How a nanobody meets an acidic, partly greasy site on a DUF2267 domain

The target, a bacterial DUF2267 domain-containing protein, poses a mixed problem: its site sets acidic side chains beside small greasy patches, with polar groups and exposed loop backbone in between. A binder has to answer charge, grease and hydrogen-bonding needs at once. The binder here is a nanobody, numbered sequentially along its chain. Every structure and every verdict below is computed, a model's opinion of the interface and not a laboratory measurement.

Target sequence: MAEDRDPQRRSGAPQDEEHAEERRELSIEERRARRSAMRASQTYARFIDHLCDRGGMSPSVAQQAAVSVLCGLEQRIQAEESQDLEAQLPRKLTELLHRCERHDADPRPSKFGRDELLKLVGEDLALNPDAVEPVVRAVMDAVRHQISEGEAEDVSAQLPADIRHLWLPTM

Starting nanobody: QVQLQESGGGLVQAGGSLRLSCAASGNIEDIFSPGWYRQAPGKEREFVAGIGKDLENYADSVKGRFTISRDNAKNTVYLQMNSLKPEDTAVYYCAAYDRGEFRRYWGQGTQVTVSS

Modelled complex:
């Protein structure tokens, strides 16, 4: 627990001769940042657990799948929508997403549909393209569980119909 | 920087066998999600075999004939190709991720030619 590690809490009455004044002087901003990082780490863990359960993947594979799918998804929505989407995703995931070479590619790829998305994700994961759709759907489902309904609708509205079919829940 | 080098291609009669190797070198800590792809003249590159989601998987056209494997001590991935057909004629490429860079690397390819 982050609070159990806080020297300021444990050293509220410093008998320790290291002199706890500096250790006790965590600012309000530093304490808030530590709590925020803890919550972000827990949110990421829940996201990855969701993927491991839904996709039958190890955590390492789930992380790779999430990055690959989001990298492709964000190439198909406007930059402003990508920012809104990422604001609702776990920070660790968005940091990894920005390592994807295709994410900020110059020149941008041509507009692509479902088949090219599945091919690109399959290449990233070394999967037969015919086996990729369940992985893509699992990632998109995990993403929708992390974001507001309004944001999910905004993303849906920008996707071409064949990719939107992957984004929307199955009936 | 990571480099992938394919070897083991060549000319073989239909029904024969070849074993391709893909050696990784450079500053790589792990080969991750290794795979084999092929491109015949005038066609798009297509998936052949991979170790994806920690399991071997294969294109339908090669199931039962091709086997992917890896030797982590040598940073090498193999493709054993049996019962070769003229339709298997292509340039074969390997690809893999370097986990540290989250970057896909491709080899330069090795020619496989299967005569009838």
């Amino acid at each position: 627990m982050a609070e159990d590690r806080d020297p300021q809490r444990r050293s509220g009455a410093p008998q320790d001769e290291e002199h706890a004044e500096e250790r006790r002087e965590l600012s309000i901003e530093e304490r808030r940042a530590r709590r925020s990082a803890m919550r972000a780490s827990q949110t990421y863990a829940r996201f990855i657990d969701h993927l491991c359960d839904r996709g039958g993947m190890s955590p390492s594979v789930a992380q790779q799948a999430a990055v690959s799918v989001l990298c492709g998804l964000e190439q198909r929505i406007q930059a402003e929508e990508s920012q809104d989407l990422e604001a609702q995703l776990p920070r660790k995931l968005t940091e990894l997403l920005h390592r994807c070479e295709r994410h900020d590619a110059d020149p941008r790829p041509s507009k692509f549909g479902r088949d090219e998305l599945l091919k690109l994700v399959g290449e990233d994961l070394a999967l037969n393209p015919d086996a990729v759709e369940p992985v893509v759907r699992a990632v998109m489902d995990a993403v929708r569980h992390q974001i507001s309904e309004g944001e999910a609708e905004d993303v849906s509205a920008q996707l071409p119909a064949d990719i939107r079919h992957l984004w929307l829940p199955t009936m | 920087q990571v480099q992938l080098q394919e070897s083991g291609g060549g000319l073989v009669q239909a029904g024969g066998s070849l074993r391709l190797s893909c050696a990784a070198s450079g500053n790589i800590e792990d080969i991750f999600s290794p795979g084999w792809y092929r491109q015949a003249p005038g066609k798009e590159r297509e998936f052949v075999a991979g170790i994806g989601k920690d399991l071997e998987n294969y294109a339908d056209s090669v199931k039962g004939r091709f086997t992917i494997s890896r030797d982590n001590a040598k940073n090498t991935v193999y493709l054993q190709m049996n019962s070769l057909k003229p339709e298997d004629t292509a340039v074969y490429y390997c690809a893999a991720y370097d986990r540290g860079e989250f970057r896909r690397y491709w080899g330069q390819g090795t020619q496989v030619t299967v005569s009838s």

On the target, E123 and D124 supply negative charge, V61, L125 and L127 supply grease, and Q64, S58 and N128 offer polar contacts. In the starting model, the binder's CDR1 lies near V61, Q64 and L125, its CDR2 runs along the 125-128 loop, and its CDR3 brings arginines to the acids. This start is the first current lead.

Q: What do S33P and G52N do together? S33, in CDR1, hydrogen-bonds to target Q64 and rests against L125. G52, in CDR2, shares a backbone-to-backbone hydrogen bond with A126.

A: This variant is predicted to bind more weakly, so the current lead stays. P33 keeps only a marginal contact with A126, while the N52 side chain hydrogen-bonds to the backbone of L125. Proline's side chain cannot hydrogen-bond as serine's does, a likely cost, though the pair alone cannot show which mutation matters.

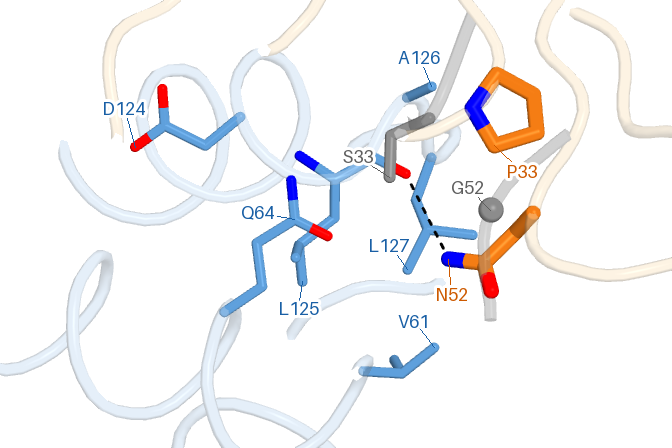
Close-up of S33P and G52N, with the old side chains gray, the new ones orange, and target residues V61, Q64, D124, L125, A126 and L127 blue. The close-ups each come from a single predicted structure, whose polar contacts are dashed; some don't hold up in repeat predictions, and the text doesn't count them.

Q: What does F102->G do? F102 is a CDR3 aromatic that lies against target Q63 in the current lead.

A: The modelled interface deteriorates badly, and the lead is unchanged. The model cannot place this variant with confidence, so there are no new contacts to read. Glycine removes the whole ring, and the loss of that greasy surface is a plausible cause.

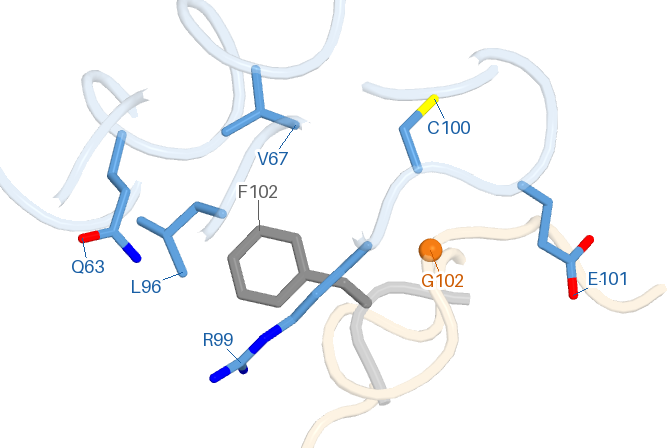
Close-up of F102G, the variant laid onto the earlier design's pose, with target residues Q63, V67, L96, R99, C100 and E101.

Q: How does the interface respond to G52L with R103Y? G52 makes its backbone hydrogen bond to A126, and R103, in CDR3, forms a salt bridge with target E101.

A: It is expected to be a far weaker binder, and the lead stands. L52 does find grease, touching V61, L125 and L127, but Y103 has no lasting contact. The binder shifts, and N57 loses its hydrogen bonds to the backbone of A126 and N128. Tyrosine cannot replace arginine's positive charge, which may contribute, but the two mutations are not separated.

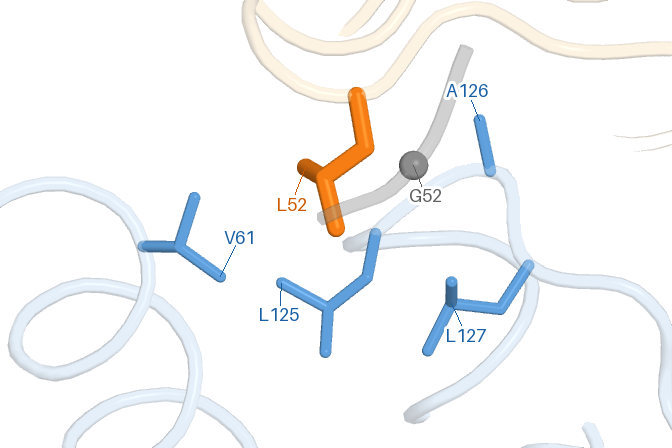
Close-up of G52L, with target residues V61, L125, A126 and L127.

Q: What follows from S33A plus D54V? S33 hydrogen-bonds to Q64 and touches L125, while D54, in CDR2, hydrogen-bonds to target S58.

A: The prediction is much weaker binding, and the lead is kept. No trustworthy placement emerges, so contacts cannot explain the result. Both mutations remove side chains able to hydrogen-bond, which may matter, but neither can be blamed alone.

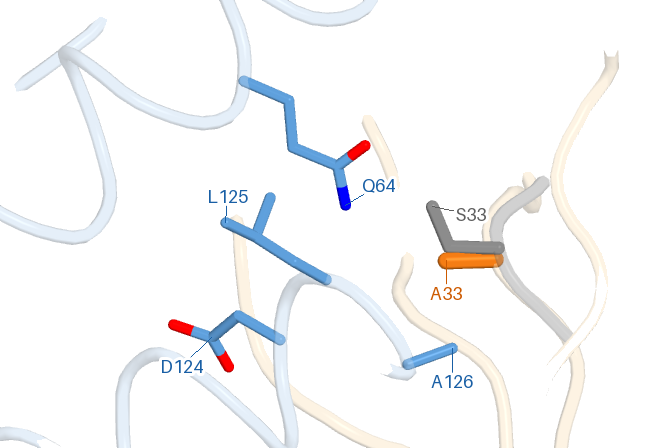
Close-up of S33A, the variant laid onto the earlier design's pose, with target residues Q64, D124, L125 and A126.

Q: What does F102->Y do, keeping the ring beside Q63 but adding a hydroxyl?

A: The modelled interface deteriorates severely, and the lead remains the starting design. Again the placement is unreliable and shows no usable contacts. Since glycine also fails here, the position seems to favor a ring without an added polar group; that is an inference, not something the contacts reveal.

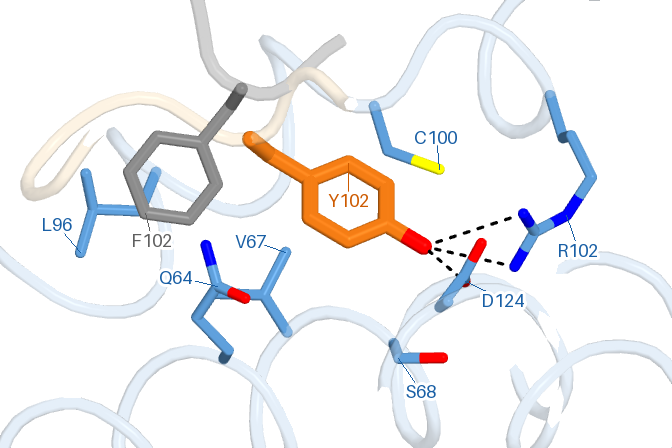
Close-up of F102Y, with target residues Q64, V67, S68, L96, C100, R102 and D124.

Q: What do F32Y and R104P do as a pair? F32, in CDR1, sits on V61 and Q64. R104, in CDR3, forms salt bridges with E123 and D124.

A: This variant is predicted to bind far more weakly, and the lead does not change. The binder takes a different pose: Y32 now meets D49, C52 and D53, including a hydrogen bond to D49, and P104 has no stable contact. Losing arginine's charge opposite two acids is a likely cost, though F32Y may share the blame.

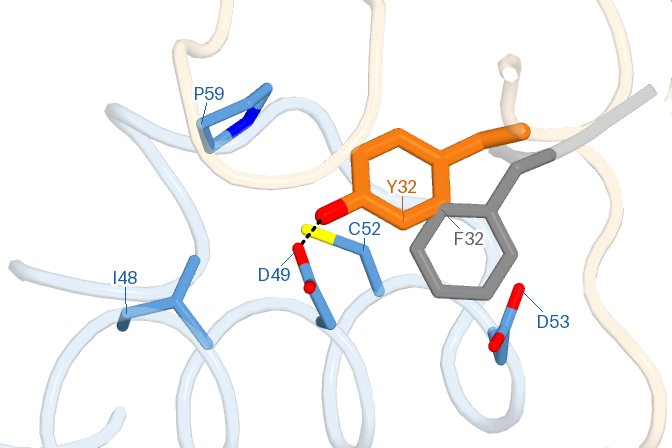
Close-up of F32Y, the old binder laid onto the new pose, with target residues I48, D49, C52, D53 and P59.

Q: And G52->N by itself, where the glycine offers only its backbone to A126?

A: The modelled interface improves, and G52N is carried forward as part of the new current lead. The N52 side chain hydrogen-bonds to the backbone of L125 and touches V61. Nearby, D54 gains contacts with S58 and V61, while the framework residue E44 loses its salt bridge with K119. A polar side chain that can reach loop backbone probably helps. The result also suggests that S33P was the costly half of the earlier pair.

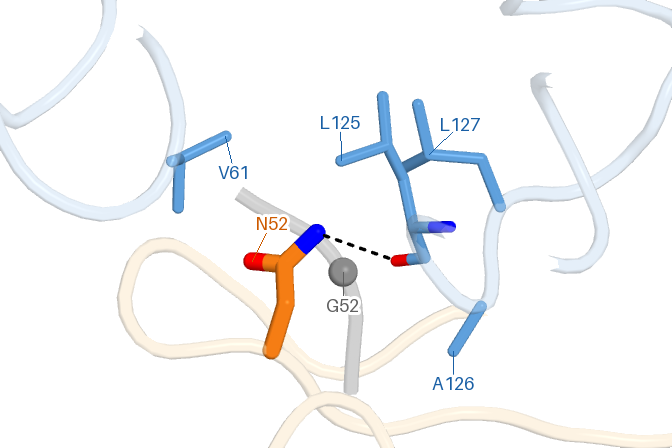
Close-up of G52N, with target residues V61, L125, A126 and L127.

Q: On this new lead, what do D54A and F102Y do? D54 now hydrogen-bonds to both the side chain and the backbone of S58, and F102 lies against V67, L96 and target R99.

A: It is expected to be a much weaker binder, so the lead holds. The model gives no dependable placement. F102Y alone was already harmful on the starting design, and the added hydroxyl now faces a greasier pocket; how much D54A adds remains unknown.

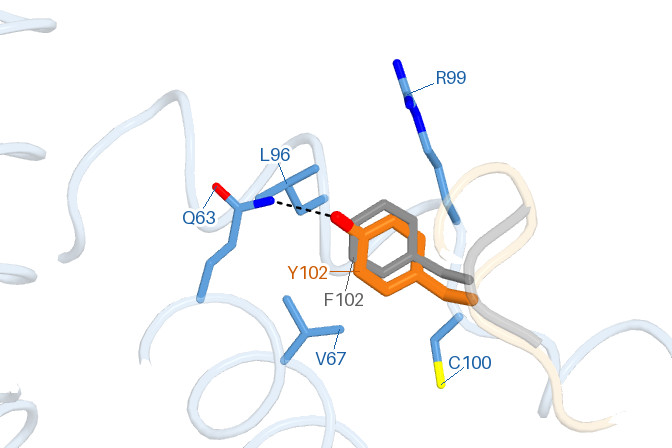
Close-up of F102Y, with target residues Q63, V67, L96, R99 and C100.

Q: What happens with N57->F? N57, in CDR2, hydrogen-bonds to the backbone of A126 and N128 and also touches L127.

A: Binding is predicted to be far weaker, and the lead is retained. The variant's position is too uncertain to read contacts from. Phenylalanine has no side-chain group to make asparagine's hydrogen bonds, a reasonable explanation for the loss.

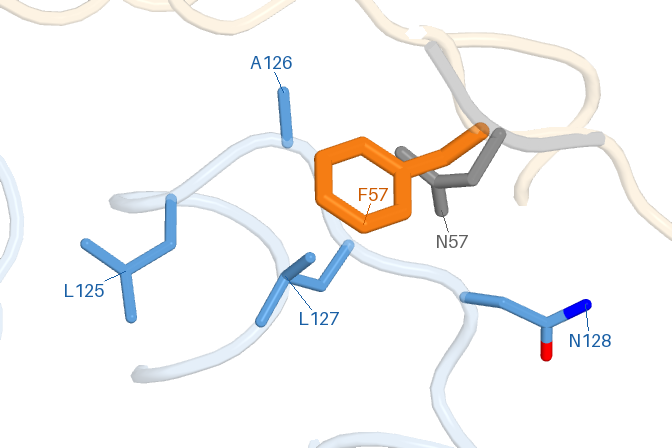
Close-up of N57F, the variant laid onto the earlier design's pose, with target residues L125, A126, L127 and N128.

Q: What does S33->A do alone, giving up the hydrogen bond to Q64?

A: The predicted binding is essentially unchanged, so the lead stays as it is. A33 rests on L125 and A126, F32 gains L125, and the binder's R99 gains a hydrogen bond to target S60, while N57 loses its bond to the backbone of N128. The small greasy contacts may offset the lost polar one. This hints that D54V did more of the harm in the earlier pair, although that test used a different lead.

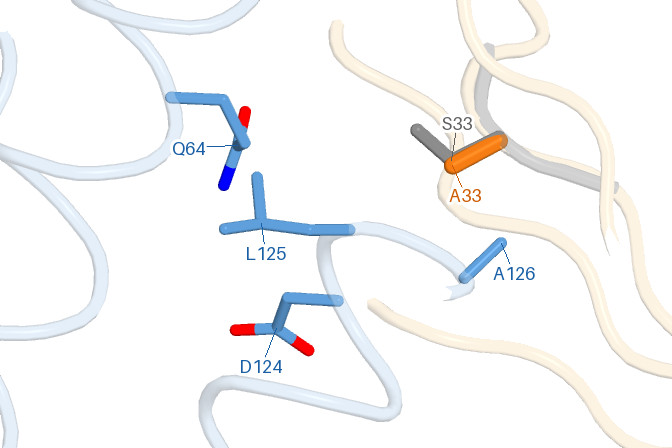
Close-up of S33A, with target residues Q64, D124, L125 and A126.

Q: What does Y97->R do? Y97, in CDR3, lies over Q64 and D124.

A: The modelled interface deteriorates, and the mutation is not kept. R97 hydrogen-bonds to Q64 but forms no recorded salt bridge with D124. F102 picks up S68, C100 and D124, while S33 loses L125 and F47 loses A126. Losing the flat aromatic surface probably costs more than the new charge returns.

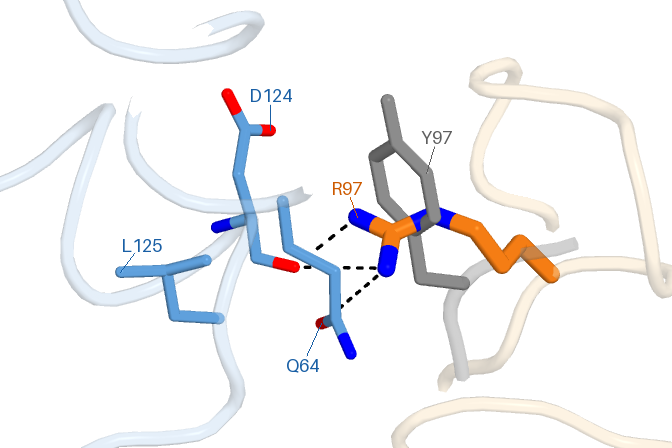
Close-up of Y97R, with target residues Q64, D124 and L125.

Q: What do P34M and E101R do together? P34, in CDR1, only grazes A126, and E101, in CDR3, only grazes target R99.

A: This variant is predicted to bind more tightly, and both mutations join G52N in the new current lead. M34 still only grazes A126, and R101 has no steady contact. Elsewhere, F32 gains L125, Y97 gains a hydrogen bond to Q64, and the binder's R99 gains one to S60; F47 loses A126 and N52 loses V61. Replacing a negative charge with a positive one may suit this acidic surface, but direct contacts do not explain the gain or divide the credit.

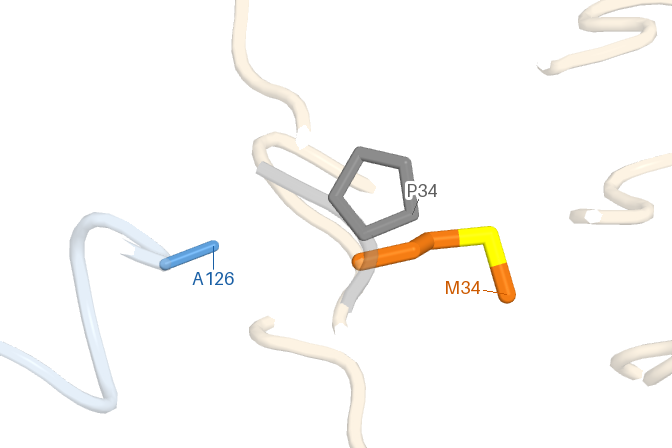
Close-up of P34M, with target residue A126.

Q: What do S33F and R104N do on this lead? S33 now hydrogen-bonds to the backbone of D124 and touches L125. R104 forms salt bridges with E123 and D124 and hydrogen-bonds to the backbone of L120.

A: It is expected to be a weaker binder, and the lead stands. F33 covers V61, Q64 and L125, and N104 hydrogen-bonds to D124 and the backbone of E123. Yet N52 and Y97 lose their hydrogen bonds to L125 and Q64. Neutral asparagine cannot keep arginine's salt bridges, a likely penalty, though S33F is not cleared.

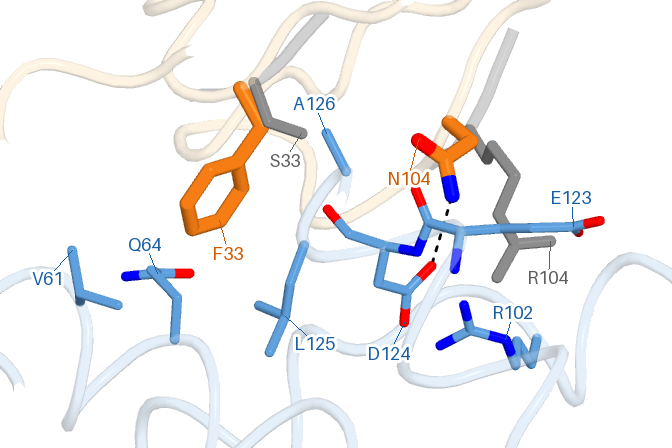
Close-up of S33F and R104N, with target residues V61, Q64, R102, E123, D124, L125 and A126.

Q: What do F32H and N57L do? F32 covers V61, Q64 and L125, while N57 bonds to the backbone of A126 and N128.

A: The modelled interface deteriorates greatly, and the lead is unchanged. H32 hydrogen-bonds to Q64 and D124, and L57 touches A126, L127 and N128, but the binder shifts and F47 loses L127 and N128. Trading a greasy ring for a more polar one, and an amide for grease, probably mismatches both spots; their shares are unknown.

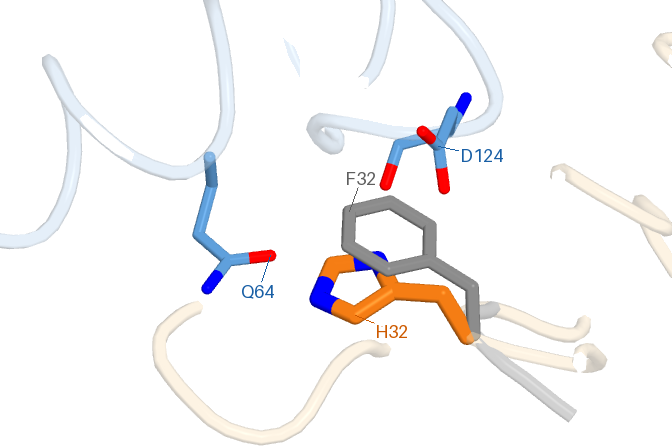
Close-up of F32H, the old binder laid onto the new pose, with target residues Q64 and D124.

Q: What do N57H and R99D do? N57 makes the same two backbone hydrogen bonds, and the binder's R99, in CDR3, hydrogen-bonds to S60 and lies on Q64.

A: Weaker binding is predicted, so the lead is kept. H57 touches L127 and N128 without the hydrogen bonds, and D99 only grazes Q64, though F47 gains A126. Lost hydrogen bonds at both positions are a plausible cause, but the pair leaves their weights open.

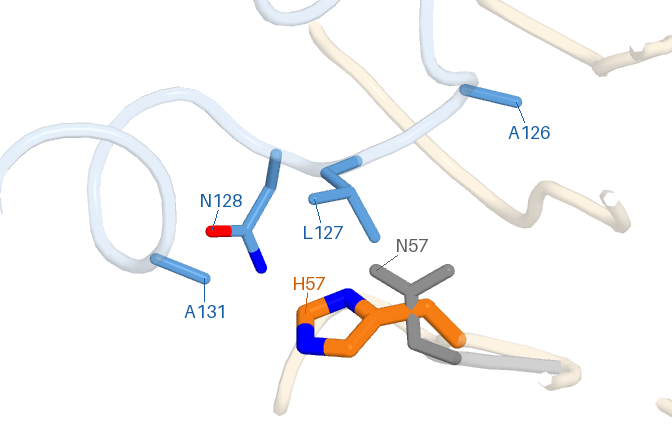
Close-up of N57H, with target residues A126, L127, N128 and A131.

The overall best is therefore the lead carrying G52N, P34M and E101R. It is predicted to bind far more tightly than the start, with a confidently modelled interface.

Final nanobody: QVQLQESGGGLVQAGGSLRLSCAASGNIEDIFSMGWYRQAPGKEREFVAGINKDLENYADSVKGRFTISRDNAKNTVYLQMNSLKPEDTAVYYCAAYDRGRFRRYWGQGTQVTVSS

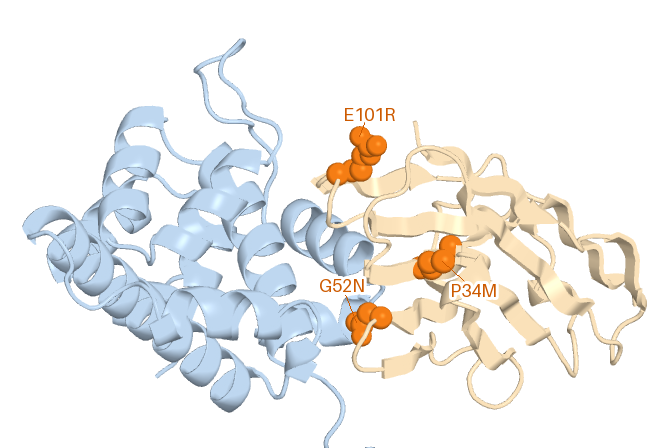
The whole final complex, with the target pale blue, the binder pale orange, and the side chains that differ from the start shown as orange spheres.

What does this target want from a binder? The predictions favor a greasy aromatic at F102 against V67 and L96: removing the ring or adding a hydroxyl is strongly disfavored. They favor an aromatic at Y97 over Q64 and D124, and F32 over V61 and L125, though F32 was changed only alongside other mutations. Along the 125-128 loop, they favor side chains that hydrogen-bond to backbone: N52 helps, and N57 looks hard to replace. D54 probably matters for S58, and R104 for E123 and D124, but neither was tested alone. S33 tolerates alanine, while proline looks unwise. Avoid giving up positive charge opposite the acids, or exchanging hydrogen-bonding side chains for grease at the loop. The benefit of P34M with E101R is best treated as a shared one, its cause still open.